A glutamate on the face of a helix, next to a patch of aromatic side chains, marked the binding site on the target, a bacterial CBS domain-containing protein. The binder was a helical minibinder of 64 residues. All structures and binding changes described here were predicted computationally, and none was measured in the laboratory.

Target sequence: MMRMKCAGELMLPLESFPYIPHWFTLRQALAELGGAAAQRSAQKCSPWIILVFDAQGLFLGIVQRQDILRGLNPGKPGRTKELASSYPTTKSDPNLSRLGFSAEKGLQEIKNHIERPISELMTPVQIMVEYNDPILLAIYLMIEHDLTFVPVMKDDRIVGVVYVEDALNEVIATVL

Starting binder sequence: MKTISEALEENEFAREYAARKIREGNFLGLMAFLESLGEEEAVAEYLRENPEIGRKVREFYRRR

Modelled complex:
């Protein structure tokens, strides 16, 4: 029977993740993501999370890209409802028509929300493993808490993140 | 009033953050960070004090 790797051996290292200070707004988080995306050609498996730190480098929590989009809230129903009631229900292309006018309203809503602090959207970190913990512990925590990833800590500092896909691949490599 | 250079000298996390943005070529992220540390004039002064960085930033924005 082969020995399974530890969390530290399977994690994506901290350098693989975008991270931001806790005082950033959504505007600043978007700038970080936009700049990182332009450089991402070398990183095929782009992480879907952003790590959030305080001024002393203490890991505070995690923001997923969907959380940022939810915070920007570009399509409030009350605002698009007025536009929809202005158009007859016809066979015209409603997506192009609504997107054209709704895009301007959506951009205004983004502008209205873009200065919200990222801390309003952050999930504080609560579930983690240590660098030398067996991957089976990370798997247990993923199942127990319905997680697709688990932060990896060393000496009270985040050093990486283990994804469920990498944990599964280790199971595959070990048992098959 | 602290300059951005002084703020970076006093905070290791901030120094490493800025350095990483420069290494990655993430100039949108770099500018967002500098603007979180100081007003527009303080950011302009920082770029003048660091002309290699300032040149890269100006070239990036010229292409946008």
């Amino acid at each position: 029977m082969m020995r399974m790797k530890c969390a530290g051996e399977l994690m994506l290292p901290l350098e693989s993740f975008p991270y931001i200070p806790h005082w950033f707004t959504l505007r600043q988080a978007l700038a970080e993501l936009g700049g990182a995306a332009a450089q991402r050609s070398a990183q095929k498996c782009s992480p879907w999370i952003i790590l959030v730190f305080d001024a002393q480098g203490l890991f505070l929590g995690i923001v997923q890209r969907q959380d940022i989009l939810r915070g920007l809230n570009p399509g409030k129903p009350g605002r698009t409802k007025e536009l929809a009631s202005s158009y007859p229900t016809t066979k015209s292309d409603p997506n192009l028509s609504r997107l054209g006018f709704s895009a301007e309203k959506g951009l205004q809503e983004i502008k209205n929300h873009i200065e919200r602090p990222i801390s309003e959207l952050m999930t504080p970190v609560q579930i983690m493993v240590e660098y030398n913990d067996p991957i089976l512990l990370a798997i247990y925590l993923m199942i127990e808490h319905d997680l697709t990833f688990v932060p990896v800590m060393k000496d009270d500092r985040i050093v990486g993140v283990v994804y469920v896909e990498d944990a599964l691949n280790e199971v595959i490599a070990t048992v098959l | 009033m602290k300059t951005i250079s002084e703020a970076l000298e006093e905070n290791e996390f901030a120094r490493e953050y800025a350095a990483r943005k420069i290494r990655e070529g993430n100039f949108l992220g770099l500018m967002a960070f500098l603007e979180s540390l100081g007003e527009e004039e303080a950011v302009a002064e920082y770029l003048r004090e660091n002309p290699e960085i300032g040149r890269k930033v100006r070239e990036f924005y010229r292409r946008r």

In the starting model, the binder's second helix lay along target Tyr19, Ile20 and Pro21. Its third helix met target Trp23, Phe24 and the helix bearing the glutamate, Glu32. Each candidate carried one substitution in the binder and was compared with the working design, the best sequence up to that point.

When Y17K was applied to the binder, predicted binding went down sharply. Tyr17, in the second helix, had rested against target Tyr19, Ile20, Pro21 and Phe24 while hydrogen bonding to the Tyr19 backbone and to Glu32. The lysine candidate could not be placed reliably on the target. Lysine might pair with a glutamate, but probably could not replace a broad ring on this largely nonpolar surface.

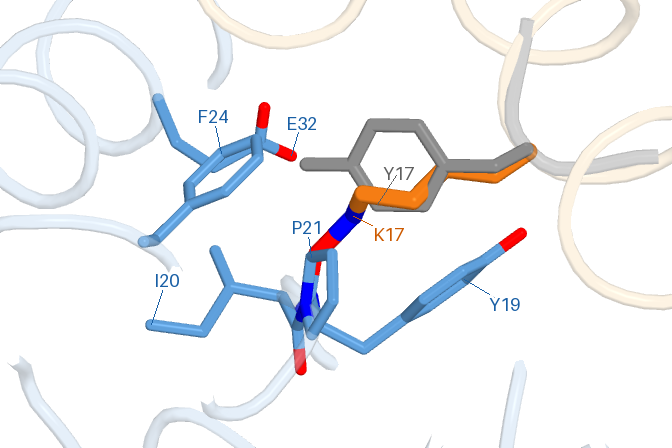
Y17K is shown near target Tyr19, Ile20, Pro21, Phe24 and Glu32, with the old side chain gray, the new one orange and target residues blue. These views use one predicted model apiece and draw its polar contacts as dashes; some don't hold up in repeat predictions, and the text doesn't count them.

Introducing N26L gave looser predicted binding. Asn26, in the loop between the second and third helices, had touched target Gly35 and hydrogen bonded to both the backbone and side chain of target Glu32. Leucine is similar in size but has no polar group to keep those bonds, a likely cause of the loss, although its binding mode was uncertain.

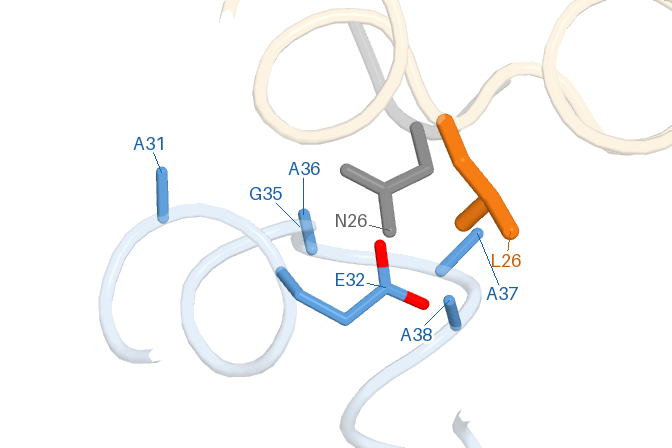
N26L is shown beside target Ala31, Glu32, Gly35 and Ala36.

E16D left the modelled hold on the target about as it was. Either acid at this second-helix position only grazed target Tyr19, so shortening the side chain apparently cost little. A hydrogen bond appeared between the binder's Gly25 backbone and target Gln39, without evident benefit, and Glu16 was retained.

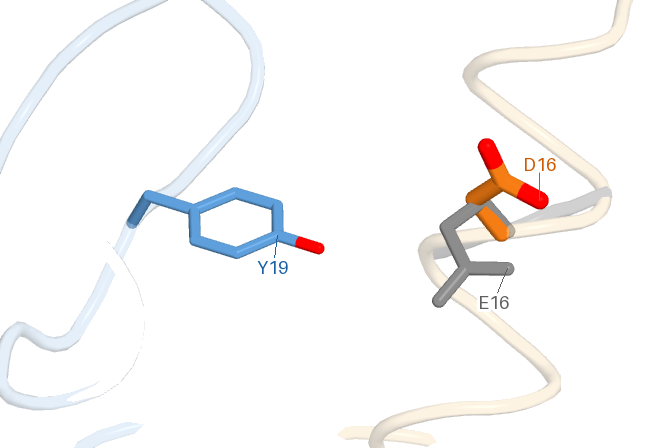
E16D is shown beside target Tyr19.

Against the working design, the N11D candidate lost on predicted affinity. The binder's loop residue Asn11 had hydrogen bonded to the backbone of target Ala55, and no dependable arrangement emerged with aspartate. The two side chains share a shape, which suggested that the amide's hydrogen bond donor or its neutrality mattered.

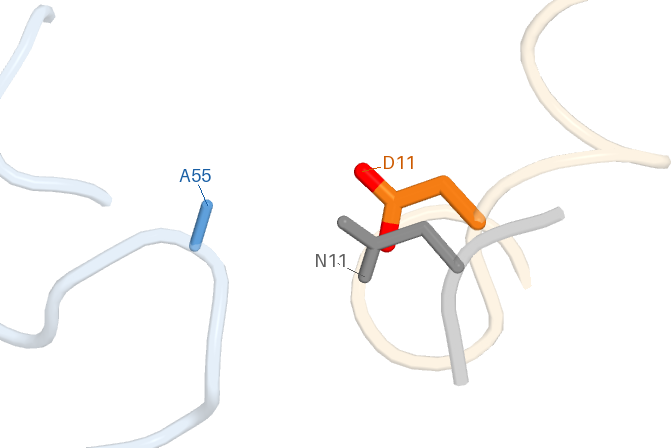
N11D is shown beside target Ala55.

Predicted binding under N26D was severely impaired, and the binder's placement was again uncertain. Like leucine, aspartate lacks the donor with which Asn26 could engage target Glu32. It would also bring a negative charge up to that glutamate, plausibly explaining the larger penalty.

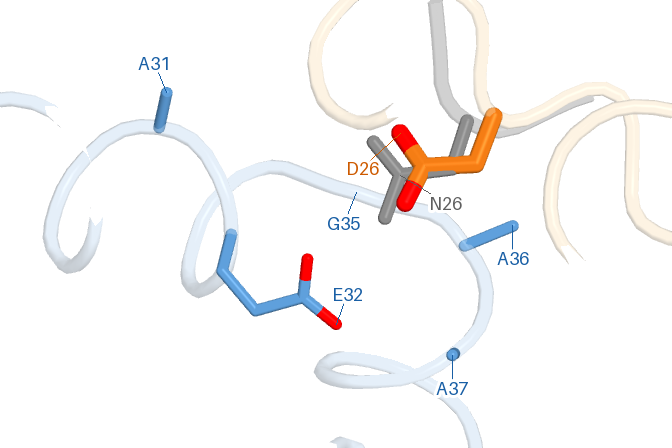
N26D is shown beside target Ala31, Glu32, Gly35 and Ala36.

With A14L applied, predicted binding went up markedly. Ala14, in the second helix, had made no consistent contact, whereas leucine reached target Trp23. The neighbouring binder residue Phe13 also gained contact with target Gln56. Covering part of the tryptophan ring with a longer hydrophobic side chain probably accounted for the gain, and this candidate became the working design.

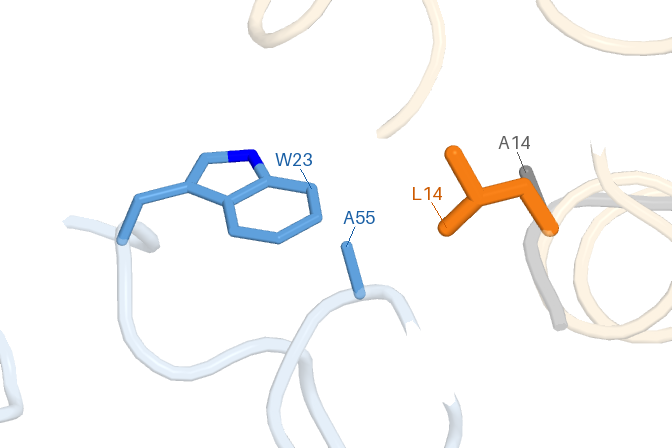
A14L is shown near target Trp23 and Ala55.

When G29N was introduced, the prediction was for much looser binding. Gly29, in the third helix, had only brushed target Ala31 and Glu32. Asparagine hydrogen bonded to Glu32 and the backbone of target Gln28, and binder Ser36 settled against target Trp23. However, the binder lost the contacts of Leu14 with Trp23 and Phe13 with Gln56, as well as the bond from Tyr17 to the Tyr19 backbone. A side chain at this close approach seemed to push the binder out of position.

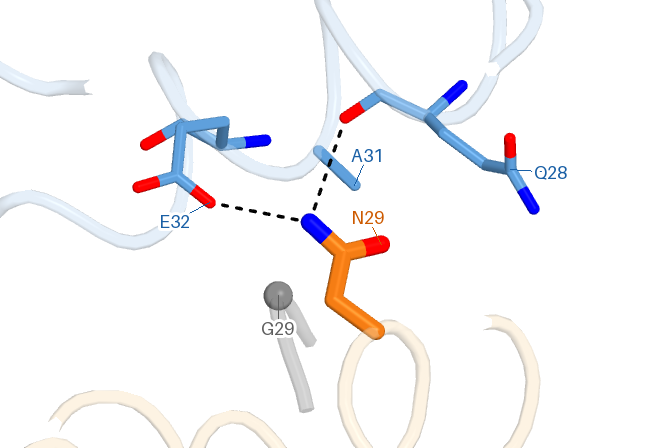
G29N is shown against target Gln28, Ala31 and Glu32.

F33M left the predicted hold far looser. Phe33, in the third helix, had spanned target Pro21 and Phe24, but methionine kept only Phe24. Binder Phe13 picked up Pro21 while losing Gln56, and binder Ala32 met Phe24. Binder Tyr17 lost its contact with target Ile20 and its bond to the Tyr19 backbone. The rigid ring therefore appeared to support its neighbours in a way that a flexible hydrophobic chain could not.

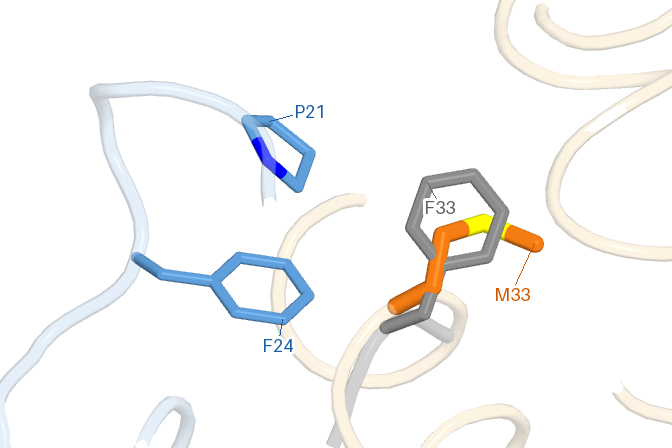
F33M is shown against target Pro21 and Phe24.

Relative to the working design, A32Y lost heavily on predicted affinity. The binder's Ala32, in the third helix, had sat against target Gln28. Tyrosine extended that contact to target Arg27 and Ala31, and its backbone hydrogen bonded to Gln28. Yet binder Tyr17 again lost Ile20 and the Tyr19 backbone bond, and Phe13 lost Gln56. The added bulk probably gained local contact at the expense of the overall fit.

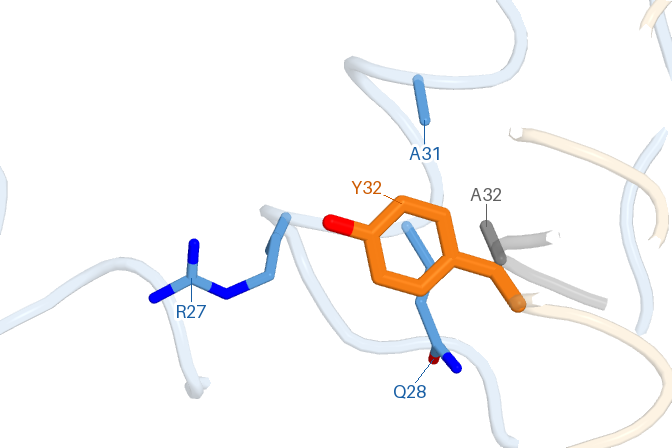
A32Y is shown near target Arg27, Gln28 and Ala31.

Modelled binding under L14F was preserved. Phenylalanine kept the contact with target Trp23 and also reached target Ala55, while binder Ala32 touched target Phe24. Either large hydrophobic residue seemed able to cover the tryptophan, and with no clear gain the working design kept Leu14.

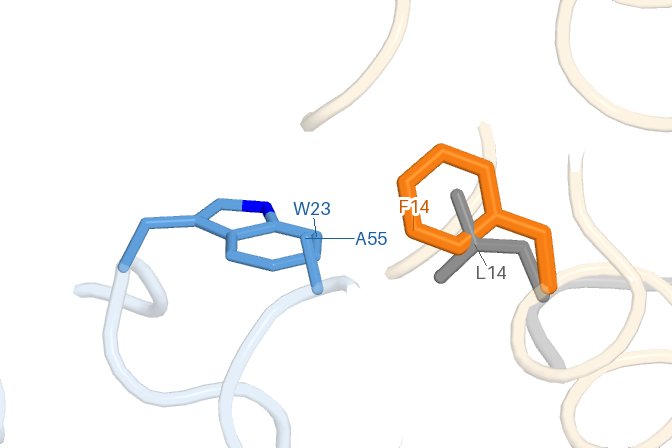
L14F is shown near target Trp23 and Ala55.

When L8W was applied, predicted binding went down. Neither leucine nor tryptophan at this first-helix position made lasting contact with the target. Binder Glu35 gained a salt bridge with target Arg27, while binder Tyr17 lost contact with target Phe24. Any effect was presumably indirect, perhaps through the packing of the binder's own helices.

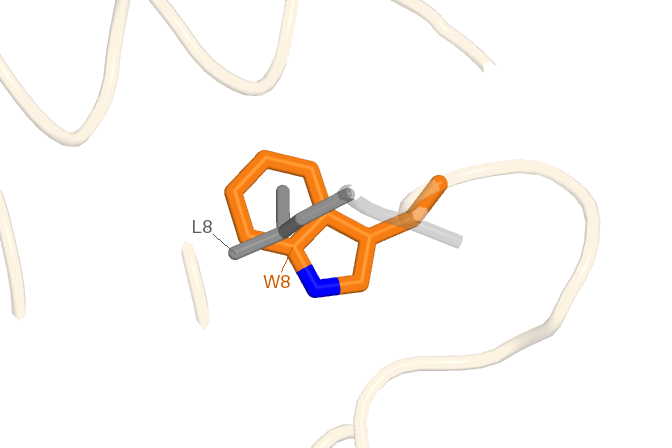
L8W is shown with no target residue close enough to be drawn.

Introducing K21N gave steady predicted binding. Lys21, in the second helix, had lain against target Glu32 and formed a salt bridge with it, whereas the shorter asparagine scarcely reached it. The ion pair appeared dispensable, although a new one between binder Glu35 and target Arg27 may have offset its loss. Lys21 was retained.

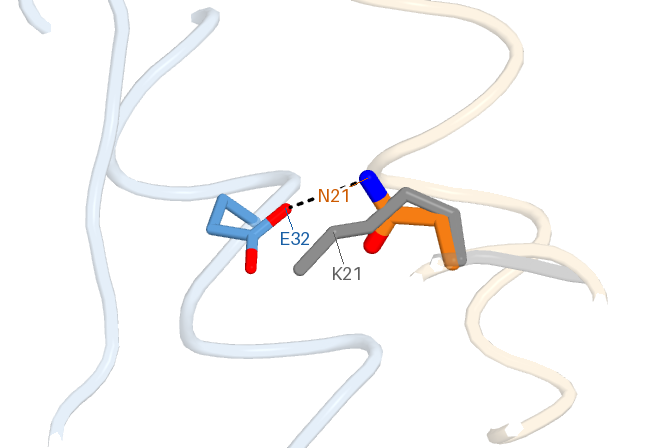
K21N is shown beside target Glu32.

L28F left the computed hold essentially unchanged. Both side chains lay over target Ala31 and Gly35 from the binder's third helix. These small residues offer a shallow surface, where the larger ring apparently found nothing more to bury, and Leu28 stayed.

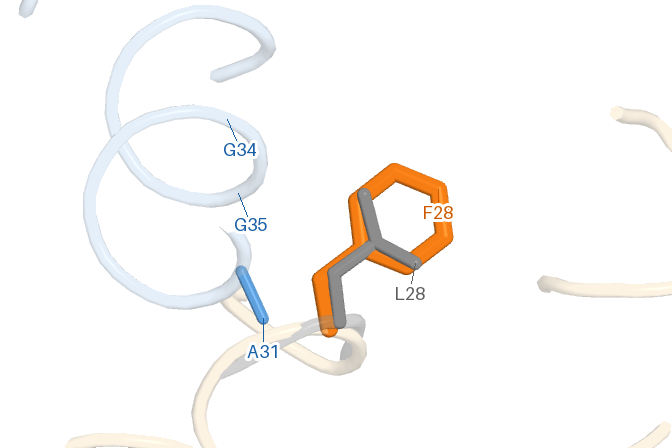
L28F is shown against target Ala31, Gly34 and Gly35.

Against the working design, F13T lost on predicted affinity. Phe13, in the second helix, had contacted target Tyr19, Phe53, Gln56 and Gly57, whereas threonine touched only Ala55 and Gln56. The short, polar side chain no longer reached the target's aromatic rings, which probably explained the loss.

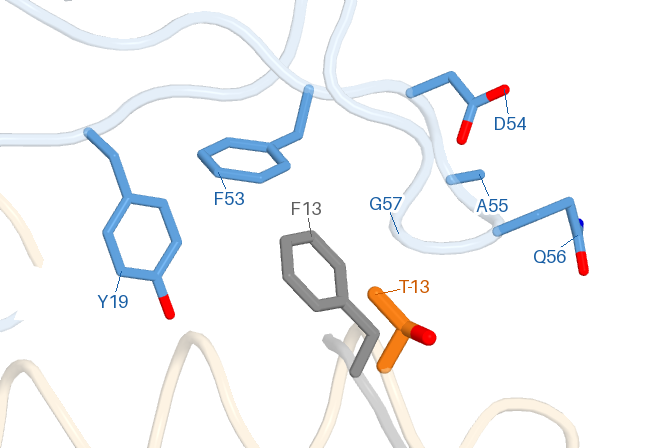
F13T is shown near target Tyr19, Phe53, Ala55, Gln56 and Gly57.

Predicted binding under G25T was maintained. In the working design, the backbone of the loop residue Gly25 had hydrogen bonded to target Gln39, while threonine made no persistent contact. That peripheral bond seemed to contribute little, and the substitution was not carried forward.

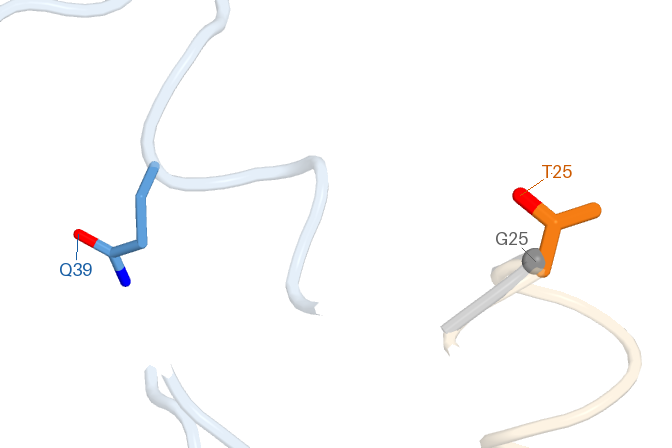
G25T is shown near target Gln39.

With R20D applied, predicted binding went up. Arg20, in the second helix, had leaned on target Tyr19 and hydrogen bonded to the backbone of target Glu15 and Phe17. Aspartate instead hydrogen bonded to Tyr19 itself, and binder Phe13 lost its contact with Gln56. A short acceptor may suit the tyrosine hydroxyl better than a long, flexible arginine, though the contacts alone did not explain the gain. This candidate became the working design.

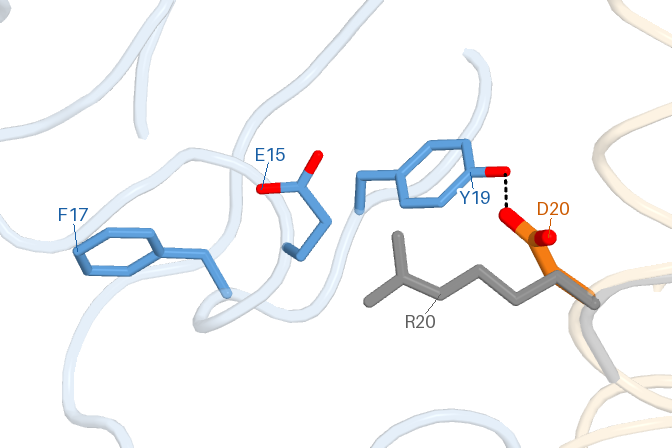
R20D is shown near target Glu15, Phe17 and Tyr19.

The best design overall combined A14L and R20D. It was predicted to bind far better than the starting binder, and its interface was modelled with confidence.

Final binder sequence: MKTISEALEENEFLREYAADKIREGNFLGLMAFLESLGEEEAVAEYLRENPEIGRKVREFYRRR

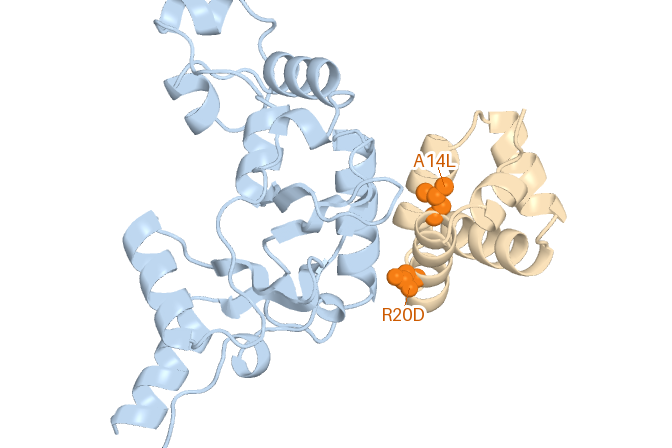
The final complex is shown with the target pale blue, the binder pale orange and the side chains that differ from the start as orange spheres.

Taken together, the predictions favored aromatic rings at binder positions 13, 17 and 33, covering the target surface formed by Tyr19, Ile20, Pro21, Phe24 and Phe53. The hydrogen bond from binder Tyr17 to the target Tyr19 backbone was missing in several of the poorest candidates, so it appeared worth protecting. Position 14 did best with leucine or phenylalanine against target Trp23, and position 20 did better with aspartate than arginine beside target Tyr19. Asparagine was preferred at binder positions 11 and 26, facing target Ala55 and Glu32 respectively, while positions 16, 21, 25 and 28 tolerated the substitutions tried.

The predictions argued against acids in place of those asparagines, against trading the aromatic rings for flexible or short side chains, and against tryptophan at binder position 8. They also favored keeping binder positions 29 and 32 small, since larger residues there made new contacts with the target helix but disturbed the fit over the aromatic patch.